Side-chain replacements in a minibinder against Rorf147

The starting design was an 89-residue helical minibinder modelled against the Rorf147 protein. All structures and binding changes described here were computed, not measured in the lab.

Target sequence: MKQVRDMDYSSLFPEVDEKKTIANVKRFLSVELPRMERVSHQDITCLKSPVVSDLPKAPASDNKAETTIYRKLYAEQVVWRTSEAIDGCDHISQVLLKRLFADKSAIYDYQLMNELGYGNDRYYFYKNRACLQFADTYLLDDLHTYL

Starting binder: SSEEEEIKKLITKAKYGAHKIAIEALQLLIPHIGKTKEVKELMDELYELGKKVRKAETVEEILELAKEVKKVYDKAEELDKKLKAEANN

Here is the predicted structure of the unmutated complex.
Amino acid sequence: MKQVRDMDYSSLFPEVDEKKTIANVKRFLSVELPRMERVSHQDITCLKSPVVSDLPKAPASDNKAETTIYRKLYAEQVVWRTSEAIDGCDHISQVLLKRLFADKSAIYDYQLMNELGYGNDRYYFYKNRACLQFADTYLLDDLHTYL
Amino acid sequence: SSEEEEIKKLITKAKYGAHKIAIEALQLLIPHIGKTKEVKELMDELYELGKKVRKAETVEEILELAKEVKKVYDKAEELDKKLKAEANN
């Protein structure tokens, strides 16, 4: 899509490839989120207040220290905004996303299916919908793939 | 399907468009996290606009919000250029 500076109102109504978007969300939550938790030394299940609002005023005196500080600050934003995006989803989506991706212990789809009392078709309908809702609420990166 | 379904699809597409503009504005600011108060203020403004877009119920409402997001995008673009120029000097 063209840069927003020269906004074309006819392109304001893009169509989304839902299957690829869902795959992007799953990859982000399974791979990127745990990595950002490690870099930031944060646990998404224990966030209490915004830690990302306290940015250093003065950069470090060398490039390596400055890069390390930036990576930590960015990772903090990712973890916080992931938590915020999950909280912006509806209730069943929050349950699905938290239990599958934002919990300290691994859980498999079949286990969560049993906990919710859902059959296979209903479970994957809601799981896919939860992934799409997450893409719609997360702002630090565009997880949508467009047609 | 029904007219109600077509209207809901149009609202969803408009939200994608407004959301994408907000993301692109944020991506201009992300390399500058921690550099100035203005970077933080524009990022905060974009998050608040994103919340409004998510809650919007009509295409007209979403298009008005998109105009507000575009204004912030323009400020983000100017700030990005300014900060890159300062880094190169």
């Amino acid at each position: 899509m063209k840069q927003v500076r020269d906004m074309d109102y006819s392109s304001l109504f893009p169509e989304v490839d839902e299957k690829k978007t869902i795959a992007n969300v799953k990859r982000f939550l399974s791979v990127e989120l745990p990595r950002m938790e490690r870099v930031s030394h944060q646990d998404i299940t224990c966030l209490k207040s915004p830690v990302v609002s306290d940015l250093p005023k003065a950069p470090a005196s060398d490039n390596k220290a400055e890069t390390t500080i930036y990576r930590k600050l960015y990772a903090e934003q990712v973890v916080w905004r992931t938590s915020e995006a999950i909280d912006g989803c509806d209730h069943i989506s929050q349950v699905l996303l938290k239990r599958l991706f934002a919990d300290k212990s691994a859980i498999y789809d079949y286990q969560l299916m049993n906990e919710l009392g859902y059959g296979n078709d209903r479970y994957y309908f809601y799981k896919n919908r939860a992934c799409l809702q997450f893409a719609d609420t997360y702002l630090l990166d565009d997880l949508h793939t467009y047609l | 399907s029904s007219e109600e379904e077509e209207i809901k699809k149009l609202i969803t597409k408009a939200k994608y468009g407004a959301h994408k503009i907000a993301i692109e504005a944020l991506q201009l600011l992300i390399p500058h996290i921690g550099k100035t108060k203005e970077v933080k203020e524009l990022m905060d403004e974009l998050y608040e606009l994103g919340k409004k877009v998510r809650k919007a119920e009509t295409v007209e409402e979403i298009l008005e919000l998109a105009k507000e997001v575009k204004k912030v995008y323009d400020k983000a673009e100017e700030l990005d250029k300014k900060l890159k120029a300062e880094a190169n000097n």

The binder's first helix made most of the contacts. At one end, its L10, K13 and A14 gathered around target F13. In the middle, its H19, I23 and L26 lay along the target's 136–142 stretch, while farther on, its I30 and I33 met target Y74. From the second helix, binder Y47, K51 and R54 reached target R81, E84 and T137, respectively. This design was the first baseline, and a variant took over only if it was predicted to do better.

1. Three replacements came first: L to D at position 26, I to L at 33 and K to N at 70. The modelled interface deteriorated sharply, leaving no reliable placement for the binder. Binder L26 had rested against target L139, and binder I33 against target L73 and Y74. Putting a carboxylate beside a leucine was a plausible cause, though it was not tested separately.

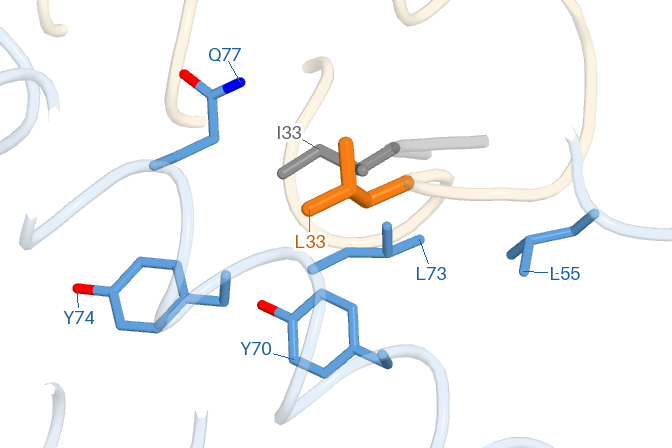
I to L at position 33 near target L73 and Y74, with the old side chain gray, the new one orange and target residues blue. Only one of the repeated predictions is pictured each time, with dashes for its possible hydrogen bonds; the discussion ignores those that don't recur across predictions.

2. Y to R at position 73, in the third helix, was predicted to stabilize the complex and entered the baseline. Neither side chain held a consistent contact with the target, so the contacts did not explain the gain.

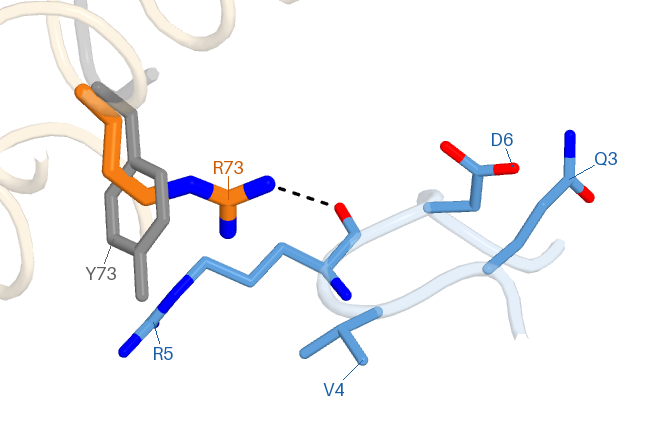
Y to R at position 73, shown with target Q3, V4, R5 and D6.

3. I to P at position 23 was strongly disfavored by the calculation. Proline kept the isoleucine's neighbors, target L139, D141 and D142, but binder H19 lost its hydrogen bond to the target Y138 backbone, and binder I30 lost its backbone bond to target Y70. Proline lacks the amide hydrogen a helix needs, so it probably distorted this central segment.

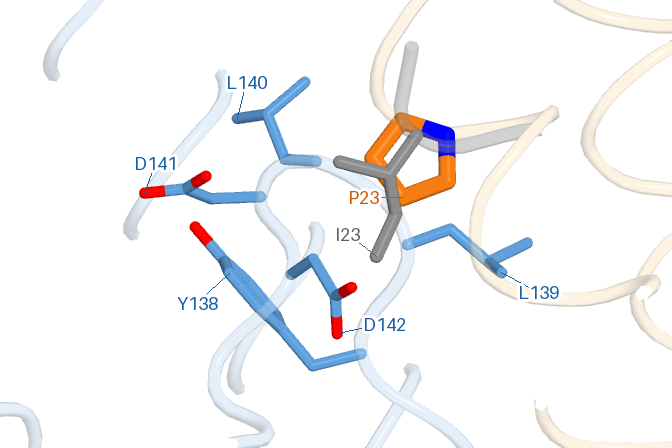
I to P at position 23 beside target residues Y138 to D142.

4. With L to F at position 26, R to Y at 54 and A to G at 66, the variant came out far behind in the prediction. Binder F26 added a contact with target L140, and binder Y54 hydrogen-bonded to target Q133. However, binder Y47 left target R81 for E84, and the backbone bond to target Y70 disappeared. The new rings may have displaced their neighbors, or glycine may have loosened the third helix.

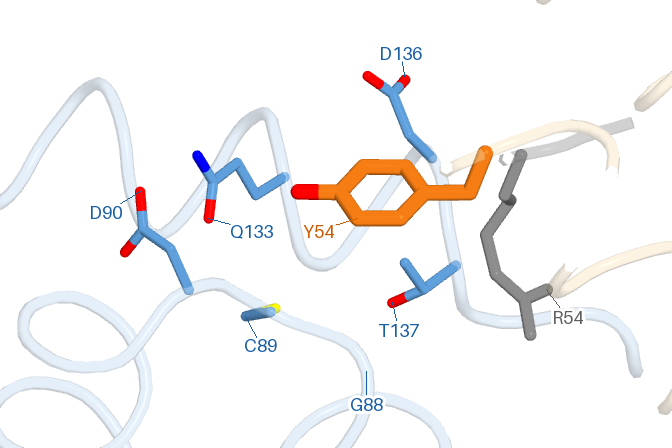
R to Y at position 54 with target Q133, D136 and T137.

5. The next variant combined Y to R at position 16, I to S at 23 and I to V at 30. The modelled interface improved, and all three joined the baseline. Binder Y16 had leaned on target P14, V16 and H144; arginine kept the V16 contact and formed a salt bridge with target D136. Binder S23 traded packing for a hydrogen bond to the target L139 backbone, while binder V30 retained only target Y74. The new polar pairings suited this acidic region with its accessible backbone, and may have outweighed the lost packing.

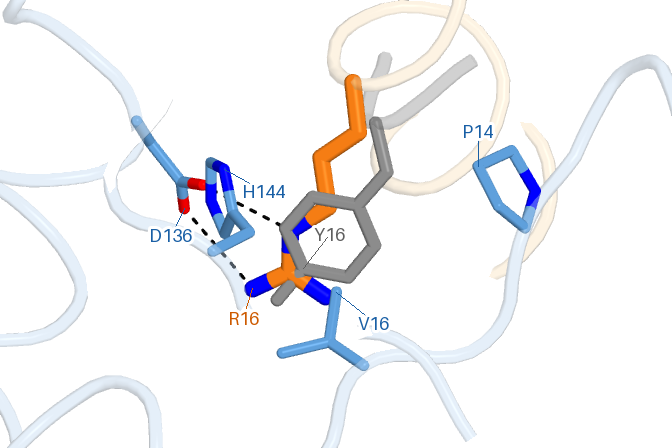
Y to R at position 16 among target P14, V16, D136 and H144.

6. R to E at position 16, V to A at 30 and Y to K at 47 were together predicted to destabilize the complex severely, and no dependable binding arrangement emerged. Each was chemically suspect. Glutamate would bring a negative charge toward target D136, alanine would offer target Y74 less surface, and lysine would put a positive charge where a ring had met target R81 and L139.

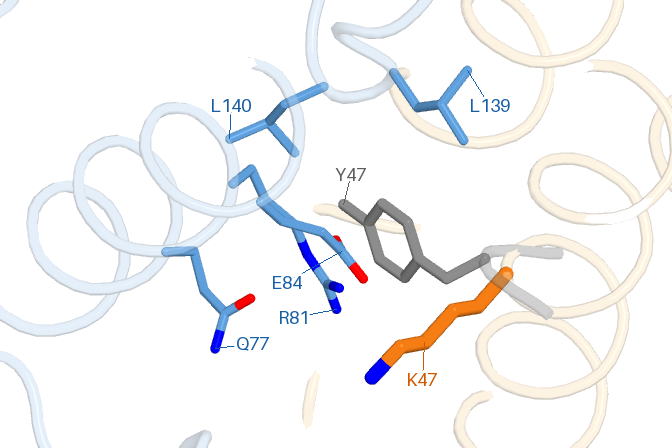
Y to K at position 47, shown with target R81, E84, L139 and L140.

7. The calculation was essentially indifferent to V to I at position 30, Y to F at 47 and T to S at 58, so the baseline stayed. Binder I30 regained target Y70 and L140, and binder F47 added L140 to the tyrosine's partners, target R81 and L139. Position 58 stayed clear of the target. The hydroxyl at 47 appeared dispensable.

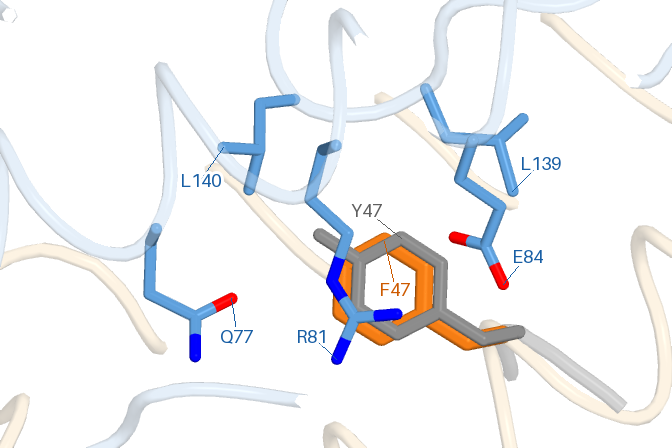
Y to F at position 47 beside target R81, L139 and L140.

8. L to M at position 10, A to G at 14 and K to H at 51 left the prediction about level, and none was kept. Binder M10 only grazed target Y9, glycine gave up the alanine's contact with target F13, and histidine lost the lysine's salt bridge to target E84. Neither lost contact seemed essential.

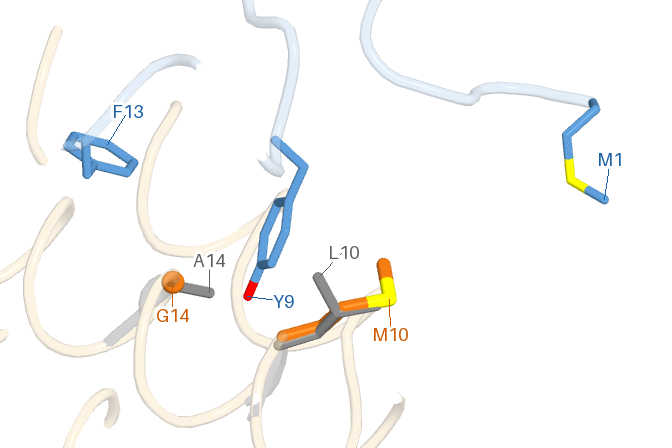
L to M at position 10 and A to G at 14, with target Y9 and F13.

9. After L to F at position 26, I to K at 33 and K to Y at 40, the modelled interface deteriorated badly. The binder shifted on the target. Its Y40 reached target L55, P56 and Y70, but its K33 lost target L73, its F26 moved from target L139 to L140, and its S23 no longer bonded to the L139 backbone. The new peripheral contacts apparently could not make up for a disturbed center.

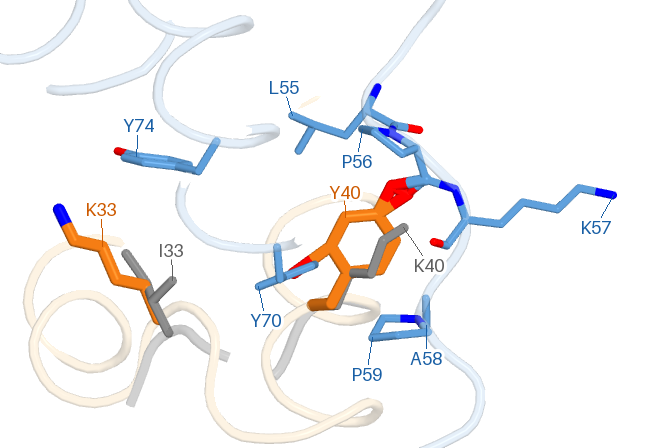
K to Y at position 40 and I to K at 33 near target L55, P56, Y70 and Y74, with the old binder overlaid on the new pose.

10. The set of L to F at position 10, K to F at 13 and K to D at 40 came out behind in the prediction. The ring at 10 found no lasting partner. The ring at 13 still met the target's own F13 but could not replace the lysine's salt bridge to target E15. Binder D40 gained a bridge to target K57, while binder Q27 lost its hydrogen bond to the target L140 backbone and binder I33 left target Y74. Any of these losses could have contributed.

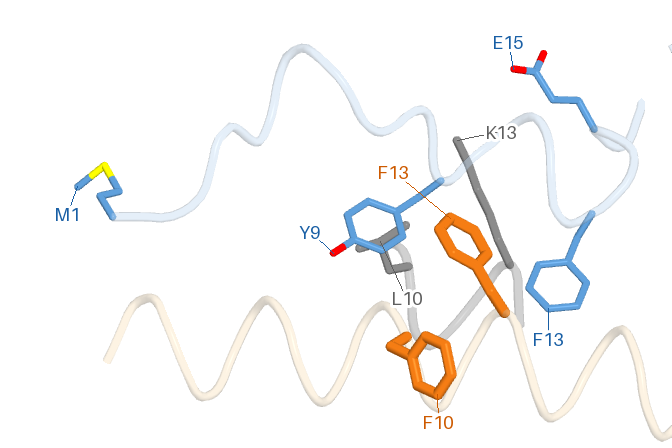
L to F at position 10 and K to F at 13, with target Y9, F13 and E15.

11. R to Q at position 16, S to A at 23 and L to I at 26 made no clear difference to predicted stability, leaving the baseline in place. Glutamine held target D136 through a hydrogen bond instead of a salt bridge. Alanine gave up the serine's backbone bond but touched target D142, and isoleucine reached both target L139 and L140. The signature contacts of variant 5 were thus replaceable, at least in this combination.

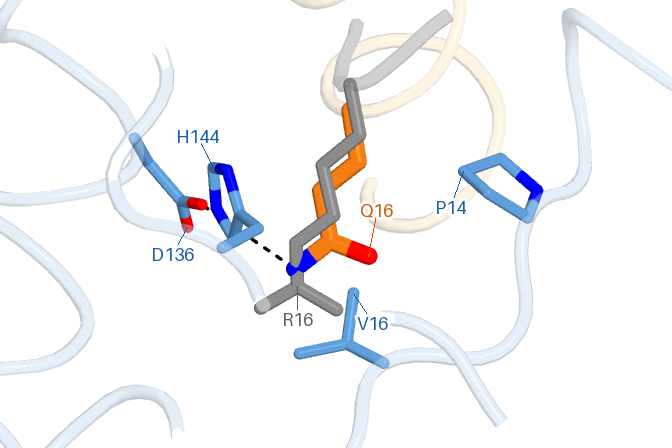
R to Q at position 16 near target V16 and D136.

12. D to S at position 44 was neither favored nor disfavored, and was not retained. The aspartate had only brushed target R81, and serine made no regular contact. Binder G34, K35 and K40 picked up contacts around target D54 and L55, with no evident benefit.

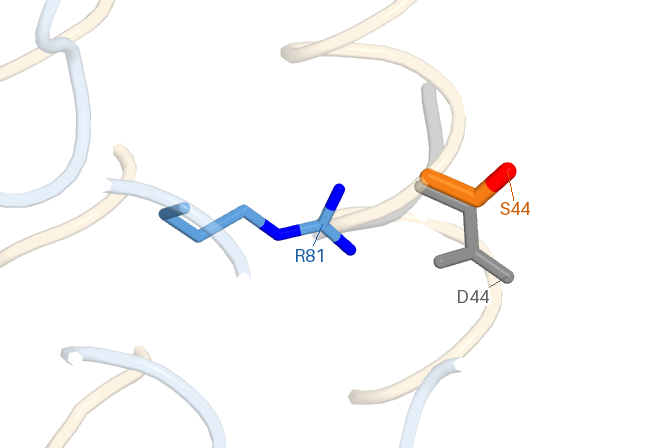
D to S at position 44, shown with target R81.

13. The calculation heavily disfavored R to N at position 16, A to F at 22 and K to Y at 51, and could not place the binder with confidence. The baseline's salt bridges to target D136 and E84 had depended on two of these residues, but variants 11 and 8 had each tolerated losing one. Losing both, or forcing a ring into the alanine's space near target L139, may have been too much.

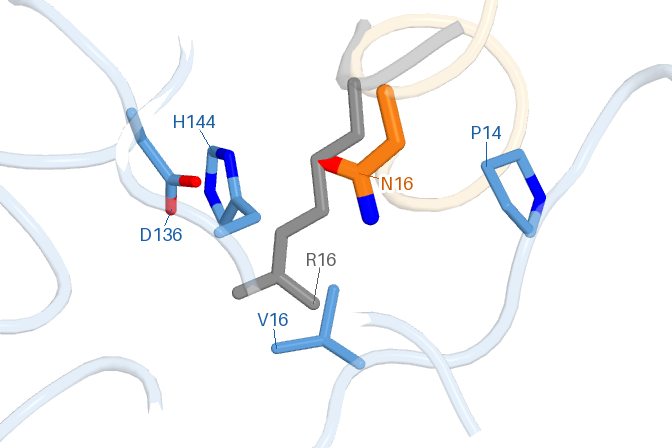
R to N at position 16 near target V16 and D136, with the variant overlaid on the earlier design's pose.

14. A to V at position 22, Y to F at 47 and R to L at 54 came out ahead in the prediction, and all were carried forward. Binder R54 had only skimmed target G88 and T137, whereas leucine settled against T137 and L139. Binder F47 again added target L140, and binder V22 made no persistent contact. Since F47 had appeared in the neutral variant 7, better nonpolar cover from L54 was an attractive explanation, though V22 might have helped within the binder.

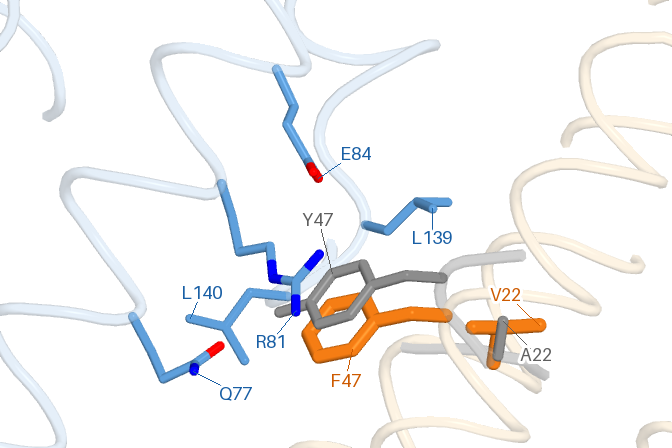
Y to F at position 47 and A to V at 22, with target R81, L139 and L140.

15. V to I at position 30, now alone, left the modelled interface about as good as before, so valine stayed. Isoleucine kept target Y74 and added L140, but the extra carbon brought no clear advantage.

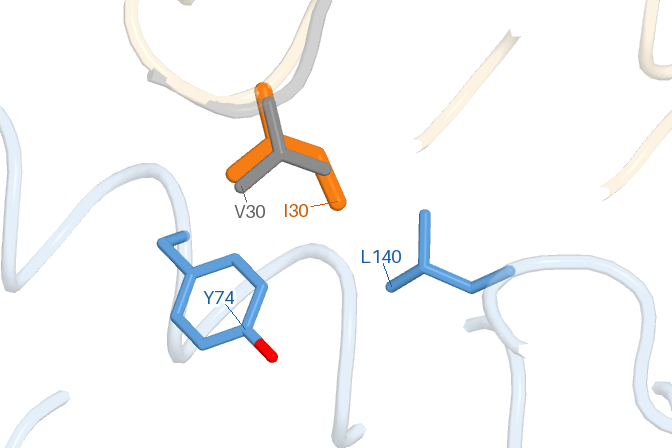
V to I at position 30 beside target Y74 and L140.

16. A to L at position 14, R to K at 16 and L to F at 26 were predicted to destabilize the complex greatly. Binder L14 met target F13 more fully, and binder F26 covered target L139 as well as L140. Yet lysine lost the arginine's salt bridge to target D136, and binder H19 lost its packing against target D136 and L139. Every variant containing F26 had fared much worse, suggesting crowding, although that replacement was never isolated.

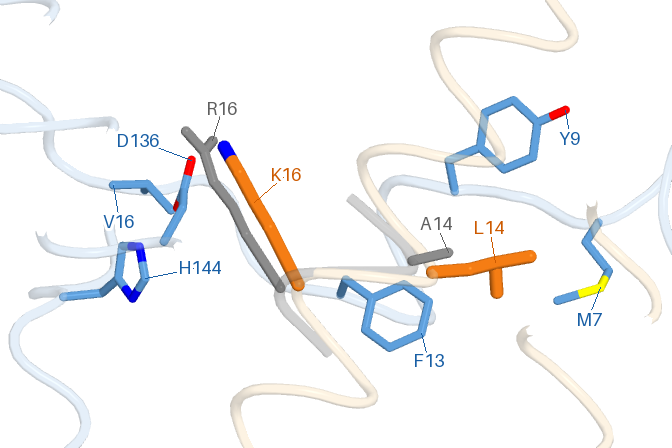
R to K at position 16 and A to L at 14, with target F13, V16 and D136.

The best design overall was variant 14, carrying R16, V22, S23, V30, F47, L54 and R73. It had a confidently modelled interface and came out far ahead of the start in the prediction.

Final binder: SSEEEEIKKLITKAKRGAHKIVSEALQLLVPHIGKTKEVKELMDELFELGKKVLKAETVEEILELAKEVKKVRDKAEELDKKLKAEANN

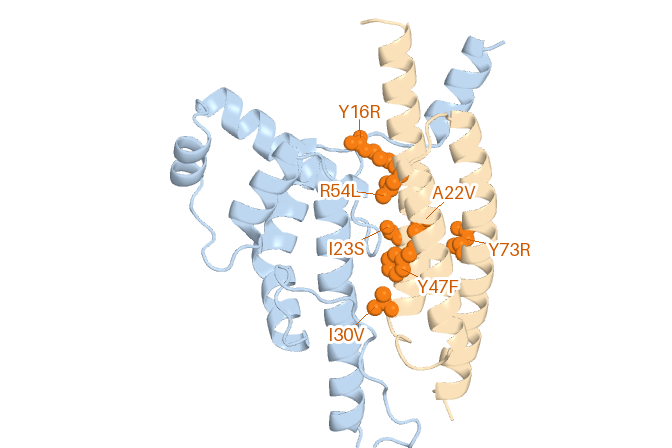
The final complex, with the target pale blue, the binder pale orange and side chains that differ from the start as orange spheres.

For this target, the predictions favored nonpolar cover around target L139 and L140: leucine or isoleucine at binder position 26, an aromatic ring at 47 and leucine at 54. Toward target L73 and Y74, they supported valine or isoleucine at binder position 30 and isoleucine at 33. Polar contacts framed this core, with binder H19, S23 and Q27 bonding to the target backbone at 138–140 and binder K13 pairing with target E15. Arginine or glutamine at binder position 16 engaged target D136, and alanine was also tolerated at 23. Binder R73 helped in the calculation for reasons the contacts did not reveal.

The clearest thing to avoid was proline at binder position 23. Evidence from combined replacements also argued against phenylalanine or aspartate at 26, a large ring at 22, lysine at 33 or 47, and glutamate, asparagine or lysine at 16. Extra contacts at the edges did little for predicted binding, especially when the fit along the target's 136–142 stretch was disturbed.